Mutational analysis of an antibody Fv against a Natronococcus protein

The starting design is an antibody Fv that sits across the helices and adjoining loops of a halobacterial output domain-containing protein from Natronococcus. The target sequence used here may be one domain of that protein. Every gain, loss and unchanged result below, like every structure, is an estimate from computation and has not been measured.

Target sequence: MDPKFPIRRTEKDKSATVEVVKAVATIRDIPLEELPPLYYTIDTDALDTLVETKDNIIVRFEYQGFEVRVKPDEICLKEQ

Starting design: VH: EVQLVESGGGLVQPGGSLRLSCAASGFTISSYAMTWVRQAPGKGLEWVSVIYPDGSTYYADSVKGRFTISRHNSKNTLFLQMNSLRAEDTAVYYCARDDRLYGMLVWGQGTTVTVSS VL: DIQMTQSPSSLSASVGDRVTITCRASQSVRYLLNWYQQKPGKAPKLLIFAADLLKTGAPSRFSGSGSGTDFTLTISSLQPEDFATYYCQQDYNPKSLTFGQGTKLEIK

Folding the sequences together gives this model.
């Protein structure tokens, strides 16, 4: 069974970028700044803008061994 | 281990030119935003220039048109070409790796540029 | 350019004091606000990133808060090694990575 880590987006002043990186760091039990910057994987400004301005959007990408799905109110990580 | 080492500072007359180098080790320079930050004697930090992985470059207004940031990827080295130097360019020049979300996480030790007659 | 204004420009305090330094941006930088510590003759070093995330290895007495235009660095109980100059810096505008003017923290 592939583990999934649904995380509700609760930090109103933080971006999806920050929440993805924090979630991965928490699961891996490593310092946040030891992860490769997310902007090497995806345009983080575009990710944040899409998720903040659209209601019915899912952005999917791969990062640090996870399939990441970002929605306005939720981030889901699936370990691969 | 990740390191940045600047070199090429020195004494130069107004109107002169100088090229600073920043040798990187422990990471691939072309994969990161690389920046120059300077500090005049007794003054605060002033951002000077940045080069991004895609090759785009930006400059502080105070140096625009006189300074050029560049890199040589096979040498893993960042450069700052400084032309038409002025007394107000006198400073310690730092190179730094900007990890965007994580700020300027890695700094060199600095190299000193003195512009004086 | 986004101007970053720190307050105060200098501060005298005693060991054990609670110290607060503020940084105001001329326009919103959202959460992309960093704090650096610099001691004389040394390169700056990152202390806090993303407004409130403490760099690993930095003392837990340091904390950051704020978003948008108004940010605060707090030292809960000042230690002798904390006497330094502190800078805020925004990373929101990728074309201009501006610093505040600095806050010099001195022994009273």
């Amino acid at each position: 069974m592939d583990p999934k880590f649904p995380i509700r987006r609760t930090e109103k002043d933080k971006s999806a970028t920050v929440e993805v990186v924090k979630a991965v760091a928490t699961i891996r039990d490593i310092p946040l700044e030891e992860l490769p910057p997310l902007y090497y994987t995806i345009d983080t400004d575009a990710l944040d803008t899409l998720v903040e301005t659209k209601d019915n959007i899912i952005v999917r990408f791969e990062y640090q061994g996870f399939e990441v799905r970002v929605k306005p109110d939720e981030i889901c990580l699936k370990e691969q | 281990e990740v390191q940045l080492v600047e070199s090429g500072g020195g004494l130069v007359q107004p109107g002169g030119s100088l090229r600073l180098s920043c040798a990187a080790s422990g990471f691939t320079i072309s994969s990161y935003a690389m920046t120059w930050v300077r500090q005049a004697p007794g003054k605060g930090l002033e951002w000077v220039s940045v080069i991004y992985p895609d090759g785009s470059t930006y400059y502080a207004d105070s140096v625009k048109g006189r300074f050029t940031i560049s890199r040589h990827n096979s040498k893993n080295t960042l450069f700052l070409q400084m032309n038409s130097l002025r007394a107000e360019d006198t400073a310690v020049y730092y190179c730094a790796r900007d990890d965007r979300l994580y700020g300027m996480l890695v700094w060199g030790q600095g190299t000193t540029v003195t512009v004086s007659s | 350019d986004i101007q970053m204004t720190q307050s105060p420009s200098s501060l005298s305090a005693s060991v054990g004091d609670r110290v607060t330094i503020t940084c105001r941006a001329s326009q919103s930088v959202r959460y992309l606000l960093n704090w650096y510590q610099q001691k004389p003759g040394k390169a700056p070093k990152l202390l806090i990133f993303a407004a409130d995330l403490l760099k690993t290895g930095a003392p837990s007495r340091f904390s950051g808060s704020g978003s948008g235009t108004d940010f605060t660095l707090t030292i809960s109980s000042l230690q002798p090694e904390d006497f330094a100059t502190y800078y805020c810096q925004q990373d929101y505008n990728p074309k201009s990575l501006t610093f505040g003017q600095g806050t010099k923290l001195e022994i009273k």

Residues are numbered sequentially along each chain, without an antibody numbering scheme, and binder residues carry the label VH or VL. CDR-H3 lies over a largely nonpolar patch formed by target V21, L32, P37 and Y39, with VH R100 forming a salt bridge to target D45. CDR-L1 meets target K14, S15, V18, D48 and E52, while CDR-L2 and the neighboring framework reach target K14, P31 and E33. Each step is compared with the parent sequence, meaning the best design up to that point.

Step 1. VL F49H, A50L and K55D are made together. In the parent, framework residue VL F49 rests against target E33, the backbone of VL A50 hydrogen-bonds to target K14, and VL K55 grazes target E33. By the model, the variant is much less likely to bind, and it is dropped. No reliable pose emerges. An aspartate near target E33 could be repelled and a leucine could crowd the space of an alanine, but the effects cannot be separated.

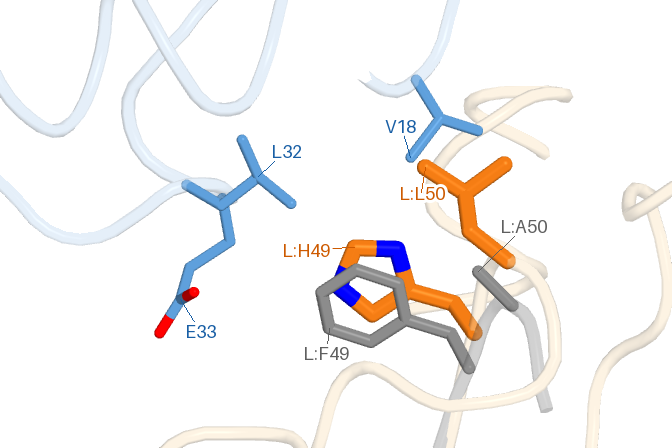
VL F49H and A50L are shown near target V18, L32 and E33, with old side chains in gray, new ones in orange and target residues in blue. Here and below, any dashes link polar atoms that lie close in one sampled model; only those that persist from model to model count as bonds in the text.

Step 2. VH Y102L replaces a CDR-H3 tyrosine that lies against target V21, L32, E33 and P37 and hydrogen-bonds to the backbone of target L32 and L35. Predicted binding becomes far less likely, so the tyrosine stays. The model cannot place the variant with confidence. Leucine has neither the flat ring nor the hydroxyl, which suggests that hydrophobicity alone is insufficient here in this parent.

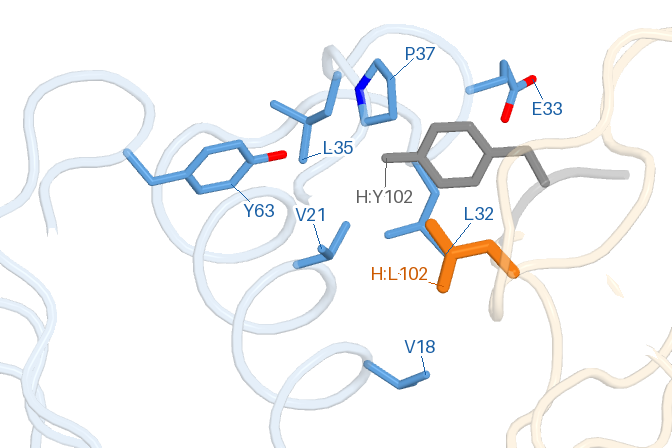
VH Y102L is shown with target V21, L32, E33, L35 and P37.

Step 3. VH Y102F removes only the hydroxyl from the same tyrosine, the group able to bond to the target backbone. The model rates this variant less likely to bind, and it is set aside. The phenylalanine still touches target V21, L32 and E33, but the hydrogen bonds and the contact with target P37 disappear. In this parent, the ring seems to preserve the pose while the hydroxyl helps to secure it.

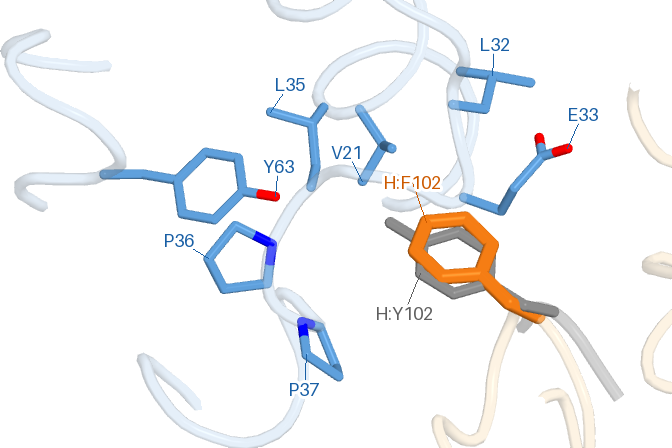
VH Y102F is shown beside target V21, L32, E33, L35 and P37.

Step 4. VH R100Y and Y102H are combined with VL F49K. VH R100 lies along target Y39 and pairs with target D45, VH Y102 covers the patch around target L32, and VL F49 touches target E33. The combination is much less likely to bind, by the model, and is discarded. Its position on the target is uncertain. Removing a salt bridge while making two aromatic contacts more polar offers several possible causes.

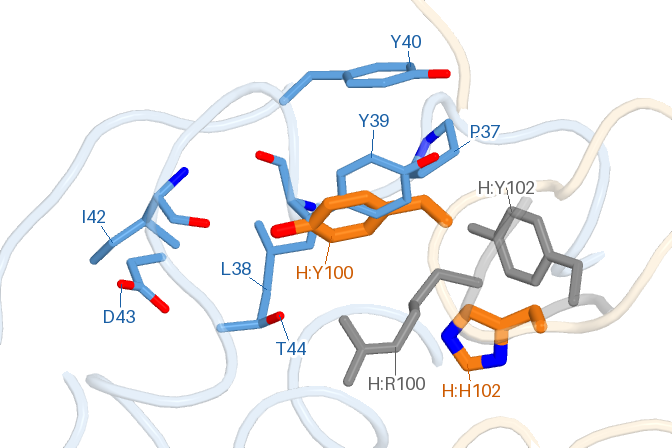
VH Y102H and R100Y are overlaid on the parent pose near target P37, Y39, Y40 and T44.

Step 5. VH Y102K accompanies VL F49L and K55R. All three original residues meet target E33, VL K55 only marginally, and VH Y102 also reaches target V21, L32, L35 and P37. The computed chance of binding falls sharply, leaving the parent in place. No dependable complex is obtained. Although lysine could in principle pair with target E33, its charge may suit the surrounding nonpolar residues poorly.

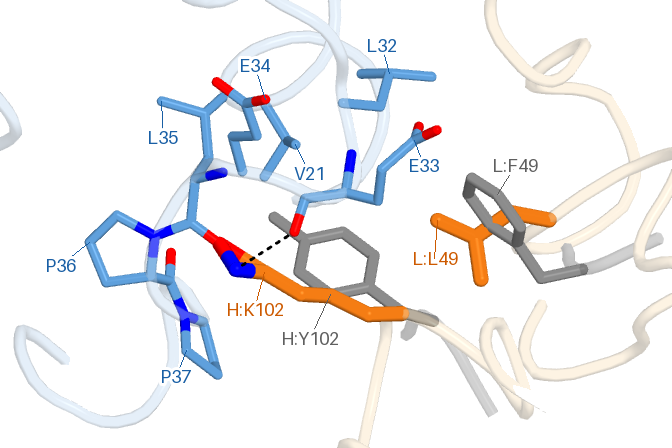
VH Y102K and VL F49L are shown with target V21, L32, E33 and P37.

Step 6. The mutations are VH D98Q, VL R30Q and VL T56W. VH D98 makes a backbone hydrogen bond to target Y39, VL R30 pairs with target E52, and VL T56 touches target P31 and hydrogen-bonds to target E33. The resulting Fv is modelled as less likely to bind and is not kept. It adopts a different pose, with VL W56 against target R8 and E74 and neither glutamine in steady contact. The replaced polar residues may together have helped to set the original orientation.

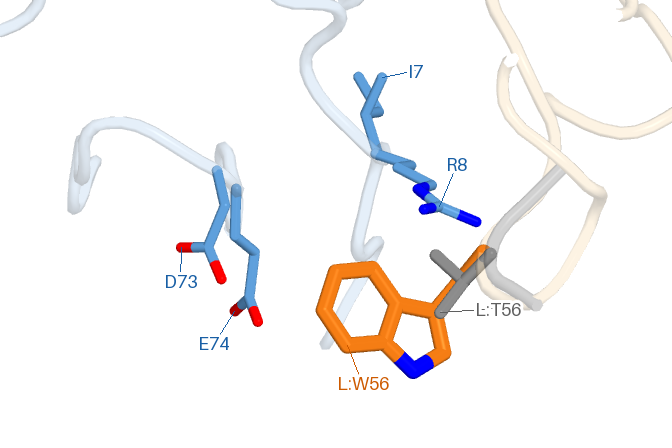
VL T56W is shown near target R8 and E74, with the parent binder laid onto the variant's pose.

Step 7. VH Y32S is made with VL Y31F and K55E. VH Y32 leans on target Y40, and VL K55 brushes target E33. VL Y31 covers target K14, S15 and V18 and hydrogen-bonds to target S15 and D48. Binding is far less likely in the model, and the parent stands. There is no trustworthy pose to inspect. As in step 1, an acid is introduced near target E33, but the loss of a ring and a hydroxyl elsewhere could matter as much.

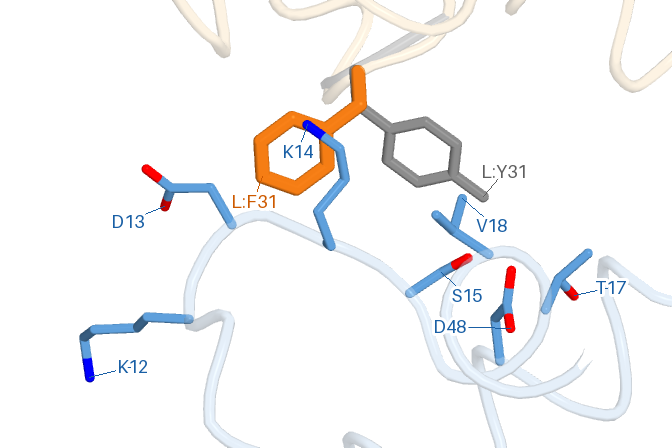
VL Y31F is overlaid on the parent pose among target K14, S15, V18 and D48.

Step 8. VH D99R and Y102D are joined by VL Y31P. VH D99 and Y102 both contact target P37, the tyrosine also reaching target L32 and E33, while VL Y31 lies over target K14, S15 and V18. The model finds this variant much less likely to bind, and it goes no further. The Fv has no well-defined placement. Plausible causes include a carboxylate beside target E33 and a proline that distorts CDR-L1.

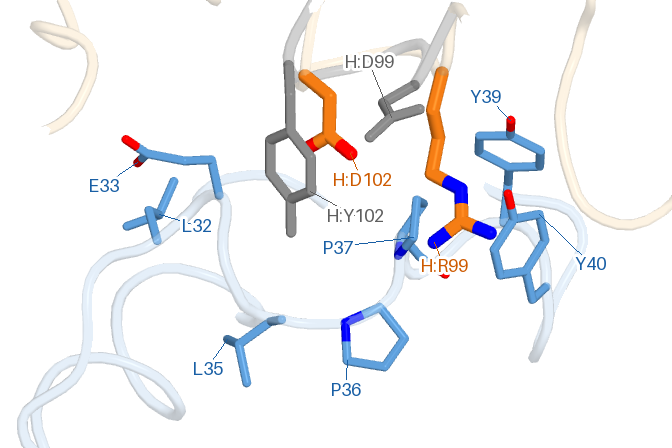
VH Y102D and D99R are overlaid on the parent pose near target L32, E33, P37 and Y39.

Step 9. VH L101I and L105N are tested with VL F49Y. VH L101 touches target V21, and VH L105 and VL F49 both lie against target E33. The predicted likelihood of binding drops steeply, so none is retained. The pose is again unresolved. Two of the mutations are chemically conservative, but altered branching or an added hydroxyl can upset a close fit, as can the exchange of leucine for a polar amide.

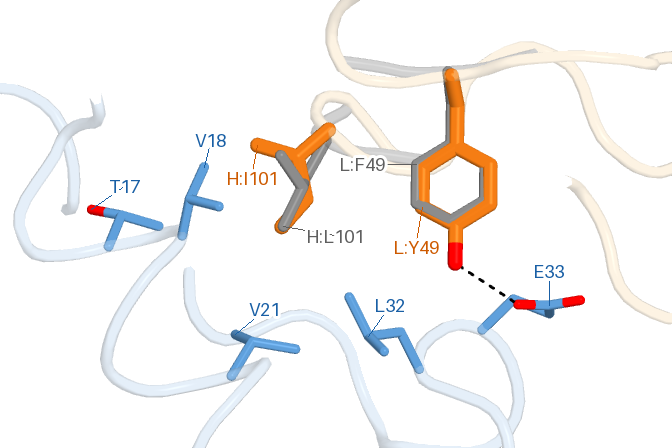
VH L101I and VL F49Y are shown with target V18, V21, L32 and E33.

Step 10. VL Y31D and L32Y alter adjacent CDR-L1 positions. VL Y31 contacts target K14, S15, V18 and D48, whereas VL L32 has no steady partner. By the model, the pair is less likely to bind, and the parent is unchanged. VL D31 forms a salt bridge with target K14 and hydrogen bonds with target S15, VL Y32 bonds to target D48, and VH L101 gains target V18. These contacts look reasonable and do not explain the decline.

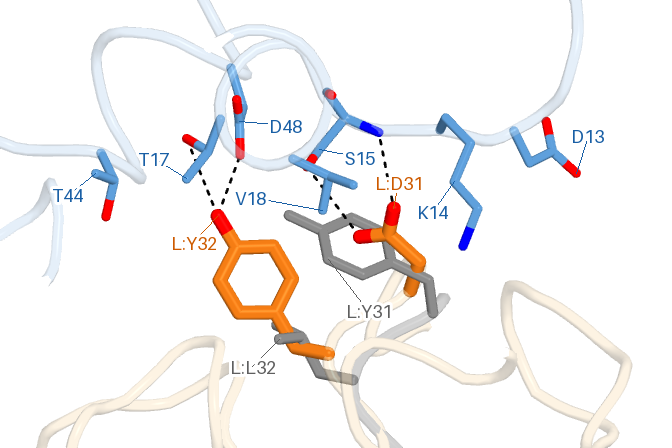
VL Y31D and L32Y are shown with target K14, S15, V18 and D48.

Step 11. VH L101N exchanges the leucine that touches target V21 for a polar residue of similar size. This mutation alone makes binding much less likely in the model, and it is rejected. No convincing pose remains. The position probably needs a well-fitting nonpolar side chain, since an amide against the target's valines would lose water without finding hydrogen-bond partners.

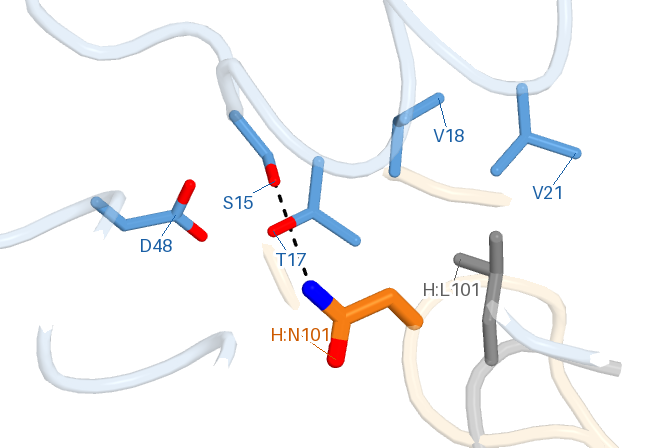
VH L101N is shown near target T17, V18 and V21.

Step 12. VH D99V is combined with VL Y31D and L53W. VH D99 sits against target P37, VL Y31 spans target K14, S15, V18 and D48, and VL L53 only skims target K22 and L32. The variant is more likely to bind, by the model, and becomes the parent sequence with all three mutations. VL W53 lies across target K22, A25 and L32, and VH V99 gives target P37 a nonpolar neighbor. VL D31 touches target K14 and V18 and hydrogen-bonds to the backbone of target D13 and S15. VH L101 and VL L32 gain target V18, while VH Y102 loses target V21 and its bond to target L32, and VL T56 loses target P31. Better nonpolar packing is a likely contributor, although no mutation is isolated.

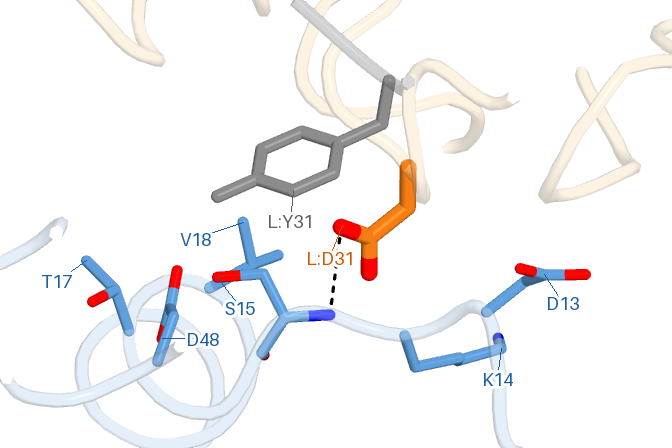
VL Y31D is shown with target D13, K14, S15 and V18.

Step 13. VL F49M changes the framework phenylalanine, which now contacts both target L32 and E33. Modelled binding becomes more likely, and the methionine is carried forward. It touches the same residues, so the contacts do not account for the gain. A flexible nonpolar chain may simply fit this space better than a rigid ring.

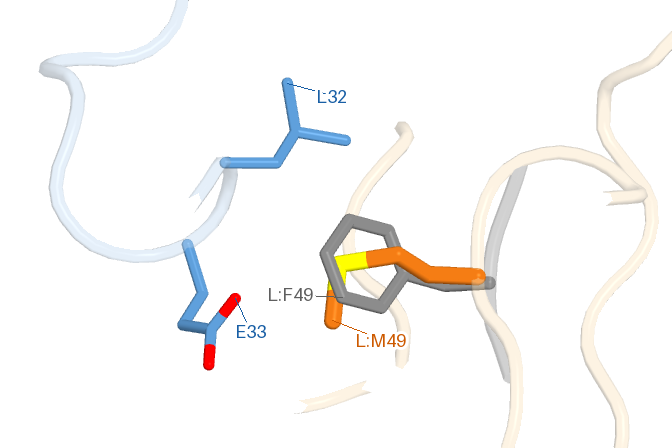
VL F49M is shown beside target L32 and E33.

Step 14. VL W53L restores the original leucine in place of the tryptophan that spans target K22, A25 and L32. The reversion is less likely to bind in the model, so the tryptophan remains. Leucine reaches target K22 and L32 but not A25. Contacts also shift elsewhere: VL D52 gains a salt bridge to target K14, and VL S28 and R30 lose target D13. This step isolates a benefit of tryptophan, probably because its broad ring covers more of the helix face.

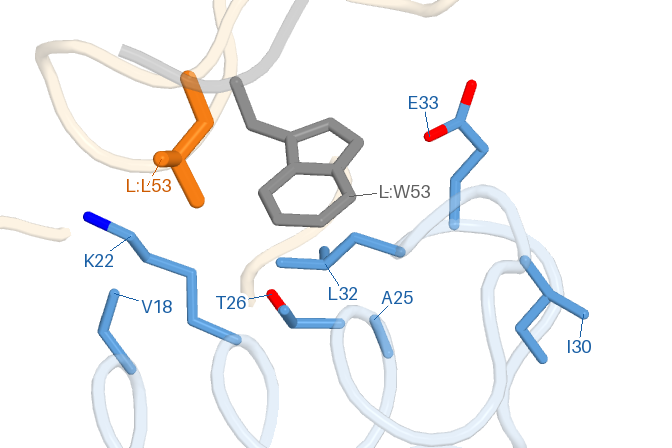
VL W53L is shown with target K22, A25 and L32.

Step 15. VH A33M is paired with VL L32Y. VH A33 has no lasting contact with the target, and VL L32 rests on target V18. The model judges the pair more likely to bind, and both enter the parent sequence. VL Y32 keeps target V18, VH M33 lightly touches target Y39, and VH V99 now meets target Y39 too. CDR-L1 gives up hydrogen bonds to target D13 and a salt bridge to target D48. The larger side chains may fill out the interface, but the credit cannot be divided, and VL L32Y was also part of the decline in step 10.

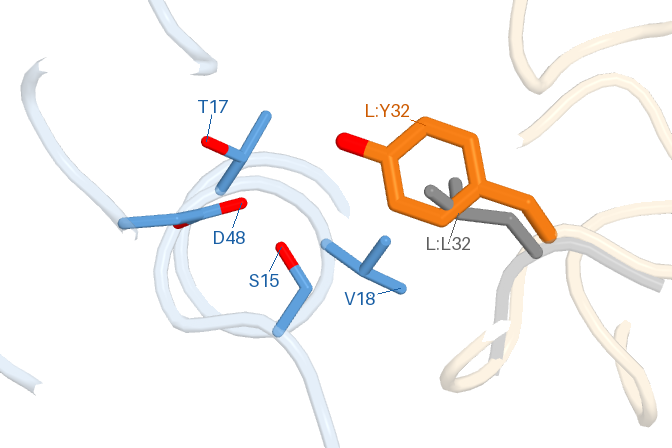
VL L32Y is shown near target S15, V18 and D48.

Step 16. VL Y32F, W53M and T56Y are introduced together. VL Y32 contacts target V18, VL W53 covers target K22, A25 and L32, and VL T56 hydrogen-bonds to target E33 through both backbone and side chain. Predicted binding is less likely, and the parent is retained. VL F32 keeps target V18, and VH Y102 regains target V21. VL Y56 adds target P31 but holds target E33 only by the backbone bond. VL M53 misses target A25, as leucine did in step 14, which may explain part of the decrease.

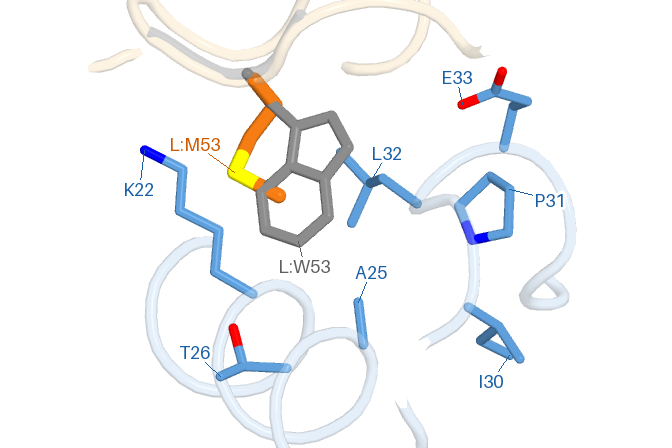
VL W53M is shown with target K22, A25 and L32.

Step 17. VH Y102T is made with VL R30F. VH Y102 contacts target L32, E33 and P37 and bonds to the backbone of target L35, while VL R30 touches target D13 and pairs with target E52. By the model, the variant is about as likely to bind as the parent, which is kept. VH T102 retains only target L32 and E33, and VH V99 loses target Y39. However, VL F30 spreads over target D13, K14, S15 and E52, and VH L101 gains target V21 and L32. These gains may offset the losses, or the tyrosine may matter less in this parent than in the starting design.

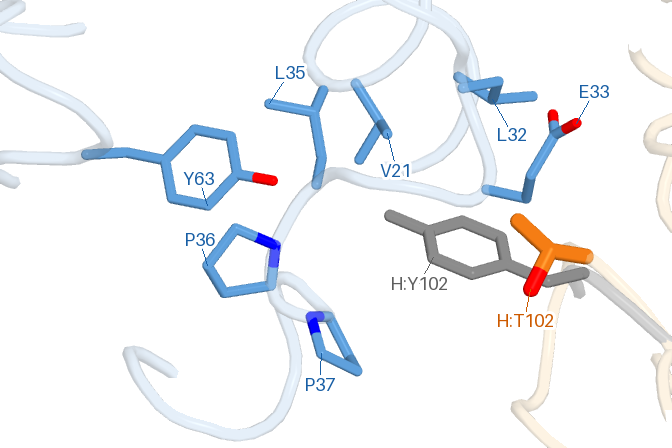
VH Y102T is shown with target L32, E33, L35 and P37.

The best design overall is the product of step 15, carrying VH A33M and D99V and VL Y31D, L32Y, F49M and L53W. By the model, it is far more likely to bind than the starting design, and its interface is predicted with confidence.

Final design: VH: EVQLVESGGGLVQPGGSLRLSCAASGFTISSYMMTWVRQAPGKGLEWVSVIYPDGSTYYADSVKGRFTISRHNSKNTLFLQMNSLRAEDTAVYYCARDVRLYGMLVWGQGTTVTVSS VL: DIQMTQSPSSLSASVGDRVTITCRASQSVRDYLNWYQQKPGKAPKLLIMAADWLKTGAPSRFSGSGSGTDFTLTISSLQPEDFATYYCQQDYNPKSLTFGQGTKLEIK

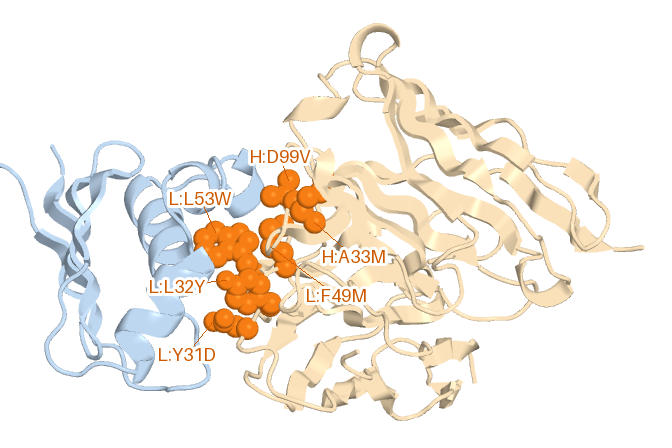
The final complex is shown with the target in pale blue, the binder in pale orange and the side chains that differ from the start as orange spheres.

The predictions favor a binder that covers the target's exposed nonpolar surface with closely fitting side chains. The clearest preferences, each from a single mutation, are tryptophan over leucine at VL 53 against target K22, A25 and L32, methionine over phenylalanine at VL 49 against target L32 and E33, and leucine over asparagine at VH 101 near target V18 and V21. Tyrosine at VH 102 offers both a ring and a bond to the target backbone, although threonine is tolerated in the later parent alongside VL R30F. VH V99 and M33, toward target P37 and Y39, and VL D31 and Y32, around target V18, are supported only in combination.

Polar contacts complete the modelled interface: VH R100 with target D45, VL R30 with target E52, VL T56 with target E33, and VL D52 with target K22 in place of its initial partner, target K14. The predictions argue against a smaller side chain at VL 53, a polar one at VH 101, and leucine or phenylalanine at VH 102 in the starting design. Acids at VL 55 or VH 102, near target E33, also appear best avoided, though they are tested only together with other mutations.